Side-chain changes in a nanobody designed against a Bacteroides DUF3836 domain-containing protein

This site posed a problem of mixed chemistry. Its strands displayed tyrosines and aliphatic side chains interspersed with lysines, so a binder had to cover greasy surface without stranding hydroxyls or charges. The binder was a 126-residue nanobody (VHH). All structures and outcomes here were computed, and none was checked by experiment.

Target sequence, possibly one domain of the protein: YKVKEGKYLERHLQYNYTHDEKGRVSAKEILKWNQDNSRFEKQYCLNFSYTDNEVNVEYLAWNSKAGDYTNVKAKAVYQMNENGMNYMAYNWNEKNNSWNLVAEHNATNWNNALLANR

Starting nanobody: QVQLQESGGGLVQAGGSLTLSCAVSGLTLDIDGMGWFRQAPGKEREFVAAIHLILGLAYYTDSVKGRFTISRDNAKNTVFLQMNSLKPEDTAVYYCAADRALKIDDIKTLGGYDYWGQGTQVTVSS

This is the structural model for those sequences.
């Protein structure tokens, strides 16, 4: 924890949104103000992709060596169907260069995680 | 500008259950992570559980796995901690935390969160 001007440094976040041709959010980029360099520095990006019944969200960390978002860390897949929504979540396994499924469930109406969905 | 309100704390016998809730108010746009930390008397504040609100991924400290469940209200930035099979060592002040730019690598750390609640006391008697 390093504080130069207290609360002001903690408030310097920048969000950049990109939209697809249908106006849906396709990326959310997060930058944090670096006081030492007097600039916003890239932190991570959430990438959204859409099919007819599926939303894919990927979390990608900024790779300063490559100068792009190549450090993929996690993703979630939301699939809509006639009975509700399926959800799968994955963490990236850097040892094996593969996705590990770490969460999965069917979200029908009226479960505990969705009690306020109306 | 962002306020966190914990509720649901109290006194419970060992083996009992409590549900904590944390609601975020104020400028709540883009809160993407929330978590629970606790502080027992004479100890440092420690990670309990967290959820990334966009990815839906939940994380737990080892001592609460299988007993505690973190969940969210899809309609609001509200997070719940269901605490089952409570033990005297779970006695602590429980703090809700939130962040607008939660890095996955920081999700279990105090420094990962900019916003904090006032805390709610949980006391588990034998």
């Amino acid at each position: 924890y390093k504080v130069k001007e207290g609360k002001y440094l903690e408030r310097h976040l920048q969000y950049n949104y990109t939209h697809d041709e249908k106006g849906r959010v396709s990326a959310k980029e997060i930058l944090k103000w670096n006081q030492d360099n007097s600039r916003f520095e890239k932190q991570y990006c959430l990438n959204f992709s859409y099919t007819d019944n599926e939303v894919n969200v990927e979390y990608l960390a900024w790779n300063s060596k490559a100068g792009d978002y190549t450090n993929v860390k996690a993703k979630a897949v939301y699939q809509m169907n006639e009975n509700g929504m399926n959800y799968m979540a994955y963490n990236w396994n850097e040892k094996n260069n593969s996705w590990n499924l770490v969460a999965e469930h069917n979200a029908t109406n009226w479960n505990n995680a969705l009690l306020a969905n109306r | 500008q962002v306020q966190l309100q914990e509720s649901g704390g109290g006194l419970v016998q060992a083996g009992g259950s409590l549900t904590l809730s944390c609601a975020v108010s104020g400028l709540t746009l883009d809160i993407d992570g929330m978590g629970w930390f606790r502080q027992a008397p004479g100890k440092e504040r420690e990670f309990v559980a967290a959820i990334h609100l966009i990815l839906g991924l939940a994380y737990y400290t080892d001592s609460v796995k299988g007993r505690f469940t973190i969940s969210r209200d899809n309609a609001k930035n509200t997070v719940f901690l269901q605490m089952n099979s409570l033990k005297p060592e779970d006695t602590a002040v429980y703090y809700c935390a939130a962040d607008r730019a939660l890095k996955i690598d920081d999700i279990k750390t105090l420094g990962g969160y900019d916003y904090w609640g006032q805390g709610t006391q949980v006391t588990v008697s034998s």

Numbering is sequential along each chain rather than by an antibody scheme, and residues belong to the nanobody unless marked as the target's. Initially, CDR2 residues I54, L55 and L57 covered target L46, V57, Y59 and A89, while CDR3 reached target L13, Y15, Y44 and Y59. Each mutant was made from, and compared with, the best design so far, called the template.

1. D32R, Y59D, L102Y and D105V together were far inferior by the score. D32 in CDR1 had hydrogen-bonded to target Y44, whereas the other three residues only grazed the target. The mutant could not be docked reliably, so the fault could not be assigned to any one change.

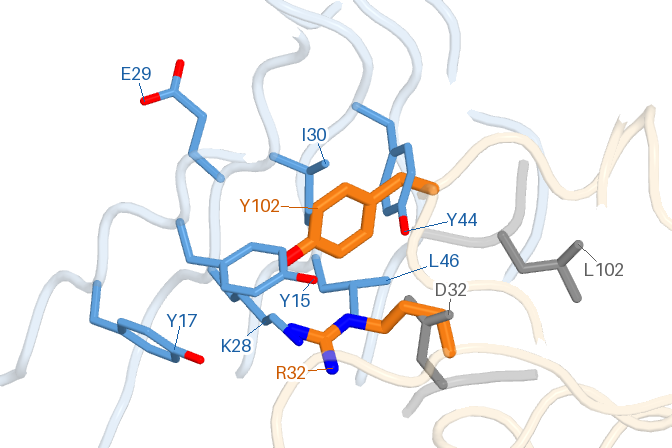
L102Y and D32R laid on the template's pose near target K28, I30 and Y44, with old side chains gray, new ones orange and target residues blue. Dashes in these pictures mark polar contacts in a single prediction; the discussion ignores those that don't recur across predictions.

2. L55I, L57M, A101M and I104W were expected to reduce affinity greatly. The original residues had rested on target V57, Y59 and K75 (L55), A89 (L57), L13 (A101) and Y59 (I104). No trustworthy pose emerged. The replacements were all hydrophobic, suggesting that shape mattered as well as greasiness.

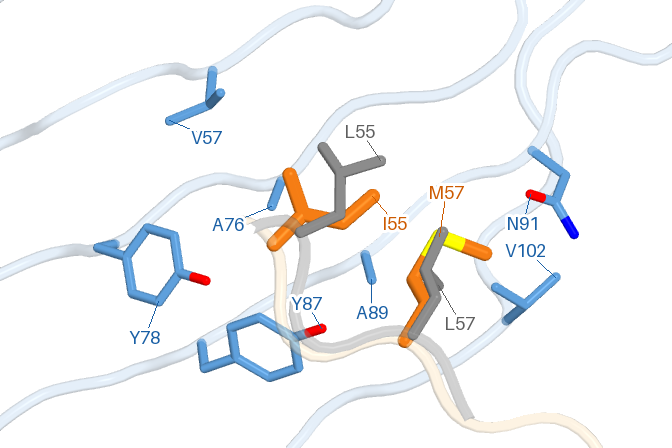
L55I and L57M laid on the template's pose near target V57, Y87 and A89.

3. I104Y with D105E, in CDR3, left the score essentially level. Y104 kept the backbone hydrogen bond and packing with target Y59, added packing against target K73 and A74, and hydrogen-bonded to target N91. E105 remained peripheral. The extra contacts brought no net benefit, and neither change was kept.

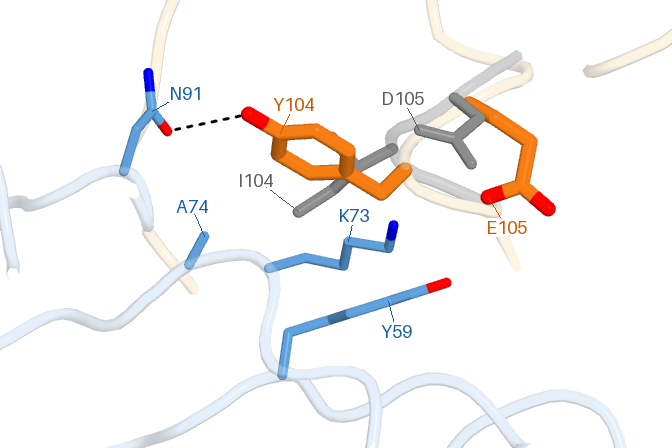
I104Y and D105E with target Y59, K73, A74 and N91.

4. The predicted effect of L102I with G111N was positive, and this mutant became the template. Where L102 had only brushed the target, I102 made a backbone hydrogen bond to target Y44. Position 111 had no lasting contact in either form. The pose shifted, and D32 gained a salt bridge to target K28. The β-branched isoleucine may have favored an extended CDR3 backbone, although neither change was tested alone.

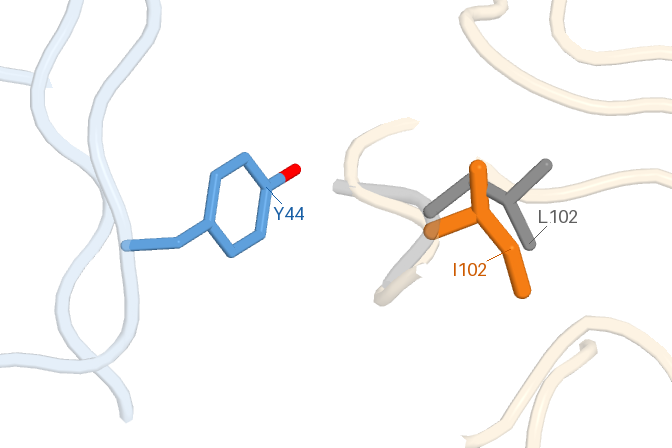
L102I with target Y44.

5. L53F in CDR2 was neutral by the score and was not retained. Leucine had skimmed target A116 and R118, and phenylalanine found no consistent partner, so this side chain seemed to contribute little directly.

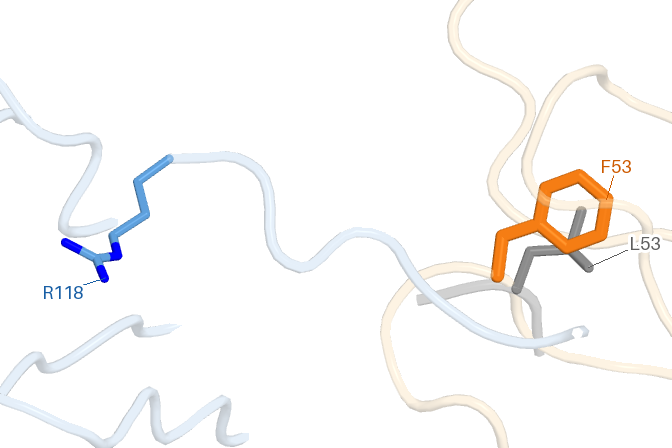
L53F with target R118.

6. L53P had a strongly negative predicted effect. Proline only grazed target Y78, but the pose moved, and neighboring I54 left target L46 for target V57 and L114. Since phenylalanine was tolerated here, proline's backbone constraint probably distorted CDR2.

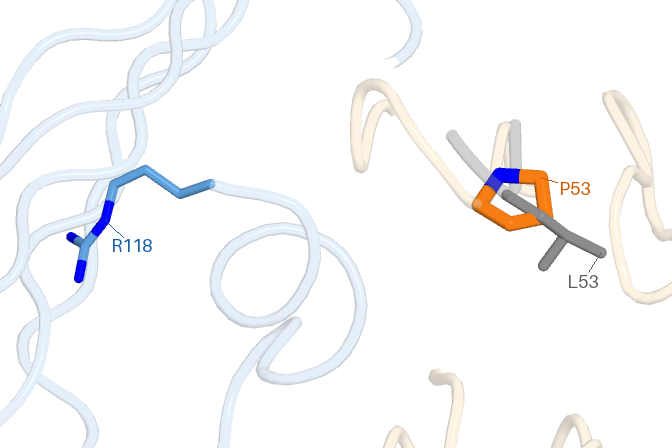
L53P with target R118.

7. L29F, R100D, K103D and G112S were together expected to enhance affinity, and all were carried forward. R100 had paired with target E10. D100 instead formed salt bridges to target K2 and K4, packed and hydrogen-bonded with target Y15, and bonded through its backbone to target K28. D103 still lay against target Y44 and added a hydrogen bond to target Y59. S112 gained a backbone bond to target R11, while F29 made only glancing contact. In the shifted pose, framework R72 hydrogen-bonded to target Y78, and L55 and G56 gave up backbone bonds to target Y87. Exchanging two basic residues for acids plausibly suited the nearby lysines, but no change was isolated.

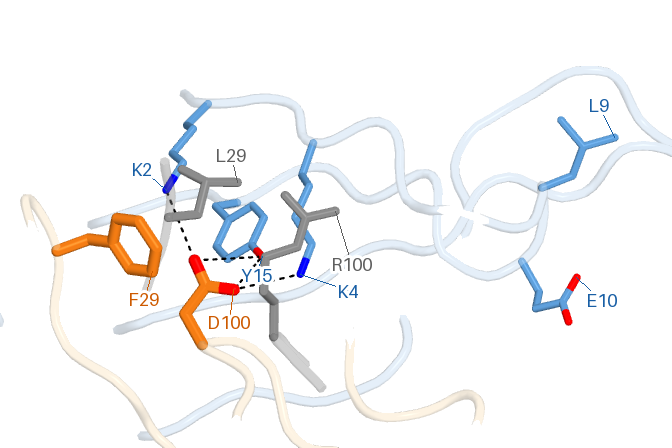
R100D and L29F with target K2, K4, E10 and Y15.

8. D100Q, A101W, S112Q and D114N produced a mutant that was inferior by the score. Neutral amides at 100 and 114 abolished salt bridges to target K2, K4 and R11, and Q112 lost the backbone bond to target R11. The pose shifted, and W101 spread well beyond alanine's footprint on target Y15 and I30. That broader packing apparently did not repay the lost polar pairings.

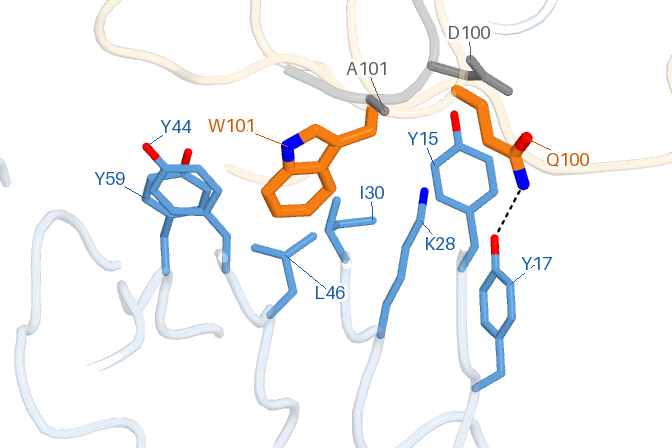
A101W and D100Q with target Y15, K28, I30 and Y44.

9. A large loss of affinity was predicted for D32I, L55Q, G56D and L57Y. No dependable complex was modelled. The changes removed the acid paired with target K28 and put polar groups where L55 had covered target L46, Y59, A74 and K75, and L57 had covered target A89 and N91. Either could have been costly, as could a charge replacing G56 close to the target's strands.

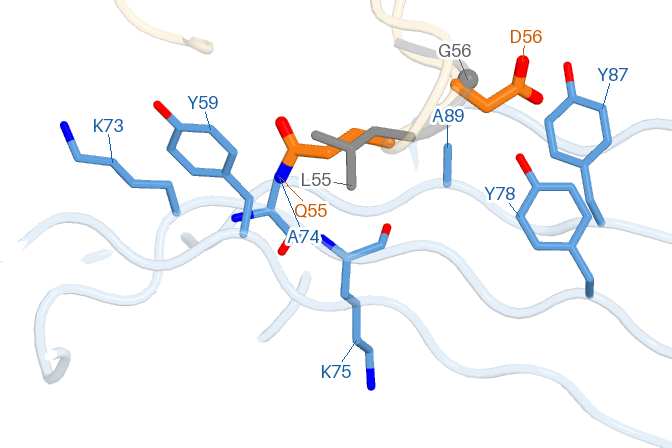
L55Q and G56D laid on the template's pose near target Y59, K75 and Y87.

10. D106E alone was superior by the score and supplied the next template. Neither acid at this CDR3 position held a persistent target contact, and the only difference noted was that N111 stopped packing against target Y8. The contacts did not explain the gain.

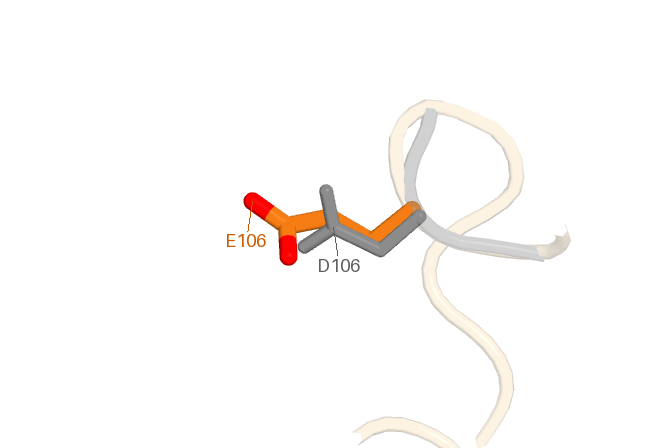
D106E, with no target residue near enough to be drawn.

11. I104Y, now on its own, was expected to reduce affinity sharply. Tyrosine again kept the contacts with target Y59 and reached target K73 and N91. However, L55 lost its packing on target L46, R72 left target Y87, and D114 approached the like-charged target E10. Mutant 3 had tolerated this ring alongside D105E in an earlier pose, so its cost seemed to depend on context.

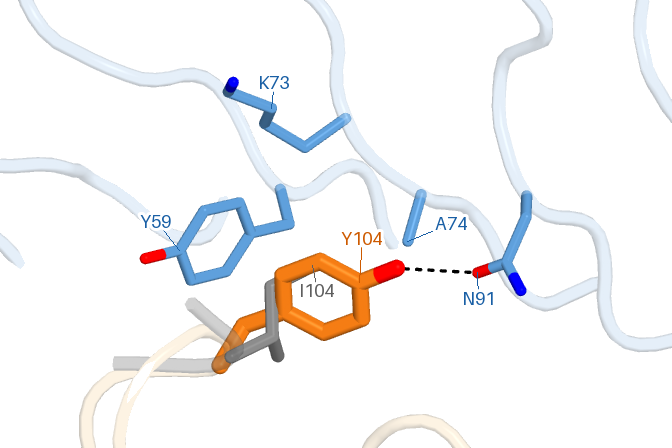
I104Y with target Y59, K73, A74 and N91.

12. For A101N, D103Y, S112G and D114S, the predicted effect was markedly negative. N101 made new hydrogen bonds to target R11, Y17 and K28. Y103 packed more widely but lost the bond to target Y59, and G112 preserved the backbone bond to target R11. S114 gave up the salt bridge to that arginine, while L57 and R72 lost contacts elsewhere. As in mutant 8, removing two acids may have outweighed the additions.

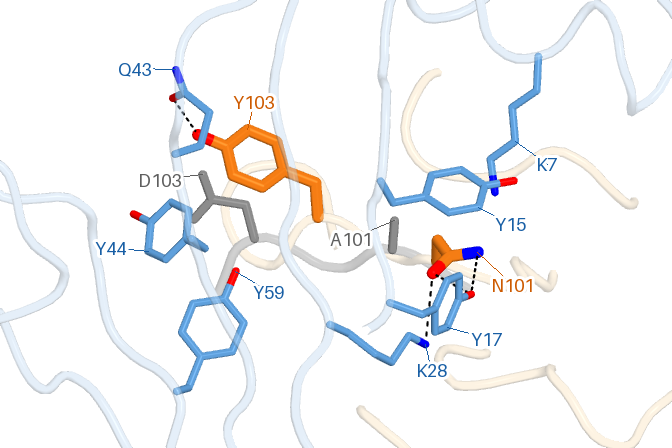
A101N and D103Y with target Y15, Y17, K28, Y44 and Y59.

13. D32M with L55Q scored as greatly inferior. M32 traded the salt bridge with target K28 for packing on target L46, and Q55 retained only target Y59 among leucine's partners. The nanobody moved, bringing F29 onto target F48 and Y78 while I54 lost its hold on both. Losing a charge pair and a hydrophobic anchor together probably unseated it.

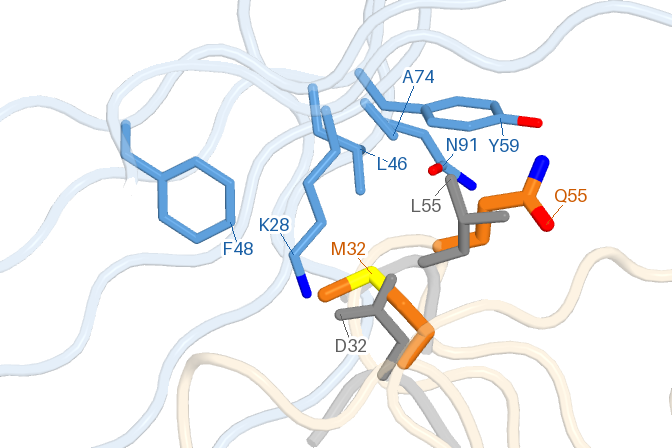
L55Q and D32M, with the template laid on the mutant's pose, near target K28, L46 and Y59.

14. I104F was expected to lower affinity substantially. Phenylalanine packed against target Y59 and A74 but lost the backbone bond to that tyrosine. Despite new polar contacts elsewhere, L55 again left target L46, and L57 left target N91. Taken with mutant 11, this suggested that an aromatic ring here disturbed CDR2 packing in this template, with or without a hydroxyl.

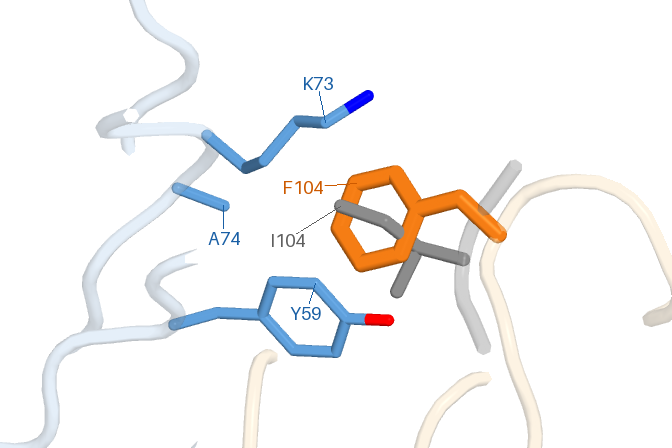
I104F with target Y59, K73 and A74.

15. I54V had a negligible predicted effect, and the template stood. Valine reproduced the packing on target F48 and V57 and the backbone bond to target Y78, so isoleucine's extra carbon appeared dispensable.

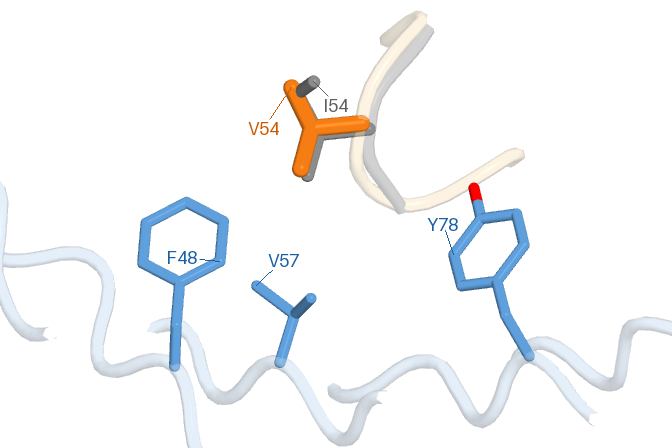
I54V with target F48, V57 and Y78.

16. By the score, L57F was much inferior. The ring extended leucine's contacts with target A89 and N91 to target A74, Y90 and V102. L55 and G56 regained their bonds to target Y87, but R72 lost target Y78 and Y87, and I104 lost its backbone bond to target Y59. The bulkier residue seemed to fit at the expense of other anchors.

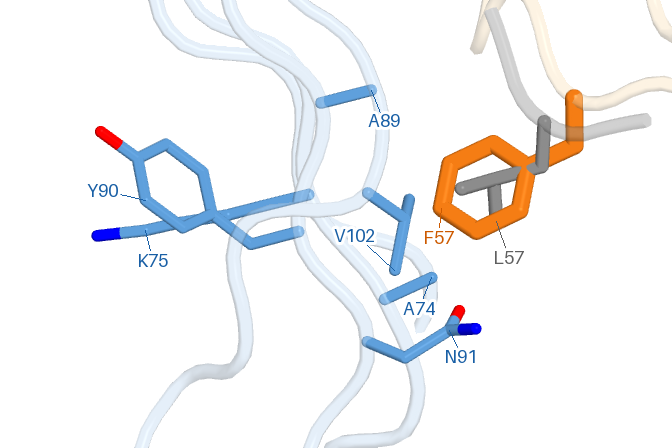
L57F with target A74, A89, N91 and V102.

17. The predicted effect of D100W was negative. Tryptophan preserved aspartate's contacts with target Y15 and K28, and R72 came off target Y87. D100 had no steady salt bridge in this template, so the contacts explained little. Its charge may still have helped at longer range on this basic surface.

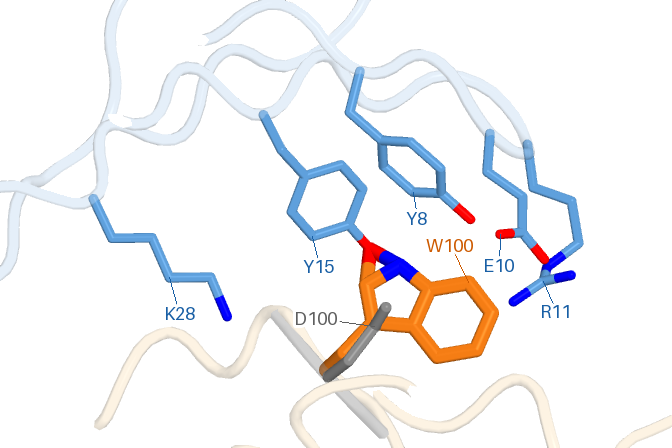
D100W with target R11, Y15 and K28.

18. I104L with N111D was expected to leave affinity about unchanged and was not adopted. Leucine kept both interactions with target Y59, consistent with a preference for aliphatic residues there. D111 retained the backbone bond to target R11 but lost the hydrogen bond to target E10. R72 left target Y87 here too, so that contact appeared inessential.

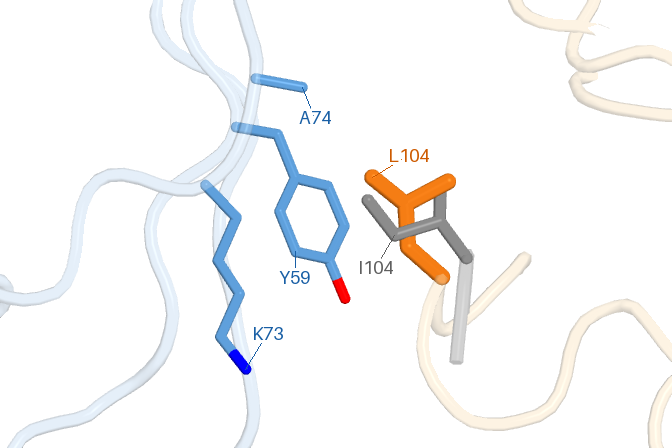
I104L with target Y59, K73 and A74.

The best design overall was mutant 10, which carried L29F, R100D, L102I, K103D, D106E, G111N and G112S. It was far superior to the starting nanobody by the score, and its interface was predicted with confidence.

Final nanobody: QVQLQESGGGLVQAGGSLTLSCAVSGLTFDIDGMGWFRQAPGKEREFVAAIHLILGLAYYTDSVKGRFTISRDNAKNTVFLQMNSLKPEDTAVYYCAADDAIDIDEIKTLNSYDYWGQGTQVTVSS

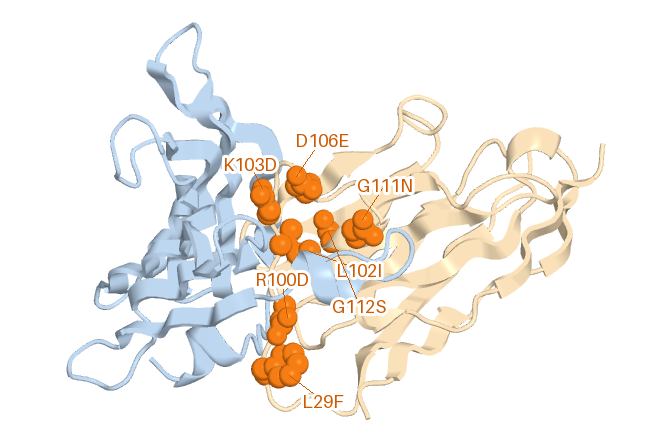
The whole final complex, with the target pale blue, the nanobody pale orange and side chains differing from the start as orange spheres.

The predictions favored medium-sized aliphatic residues over the target's strands: isoleucine or valine at 54 against target F48 and V57, leucine at 55 against target L46 and Y59, leucine at 57 against target A89, and isoleucine or leucine at 104 against target Y59. Backbone hydrogen bonds from 54, 102 and 104 reached target Y78, Y44 and Y59, respectively, and framework R72 and N74 rested on target W110.

Around this core, the favored designs were acidic. D32 paired with target K28, D105 with target K73, and D99 and D114 with target R11, while D100 and D103 hydrogen-bonded to target Y15 and Y59. Only D100 among these was changed alone. Glutamate was preferred at 106 for no evident reason. The predictions disfavored proline at 53, aromatic rings at 57, 100 and 104 in the final template, and combinations that made position 55 polar or removed acids, even when the new side chains touched more of the target.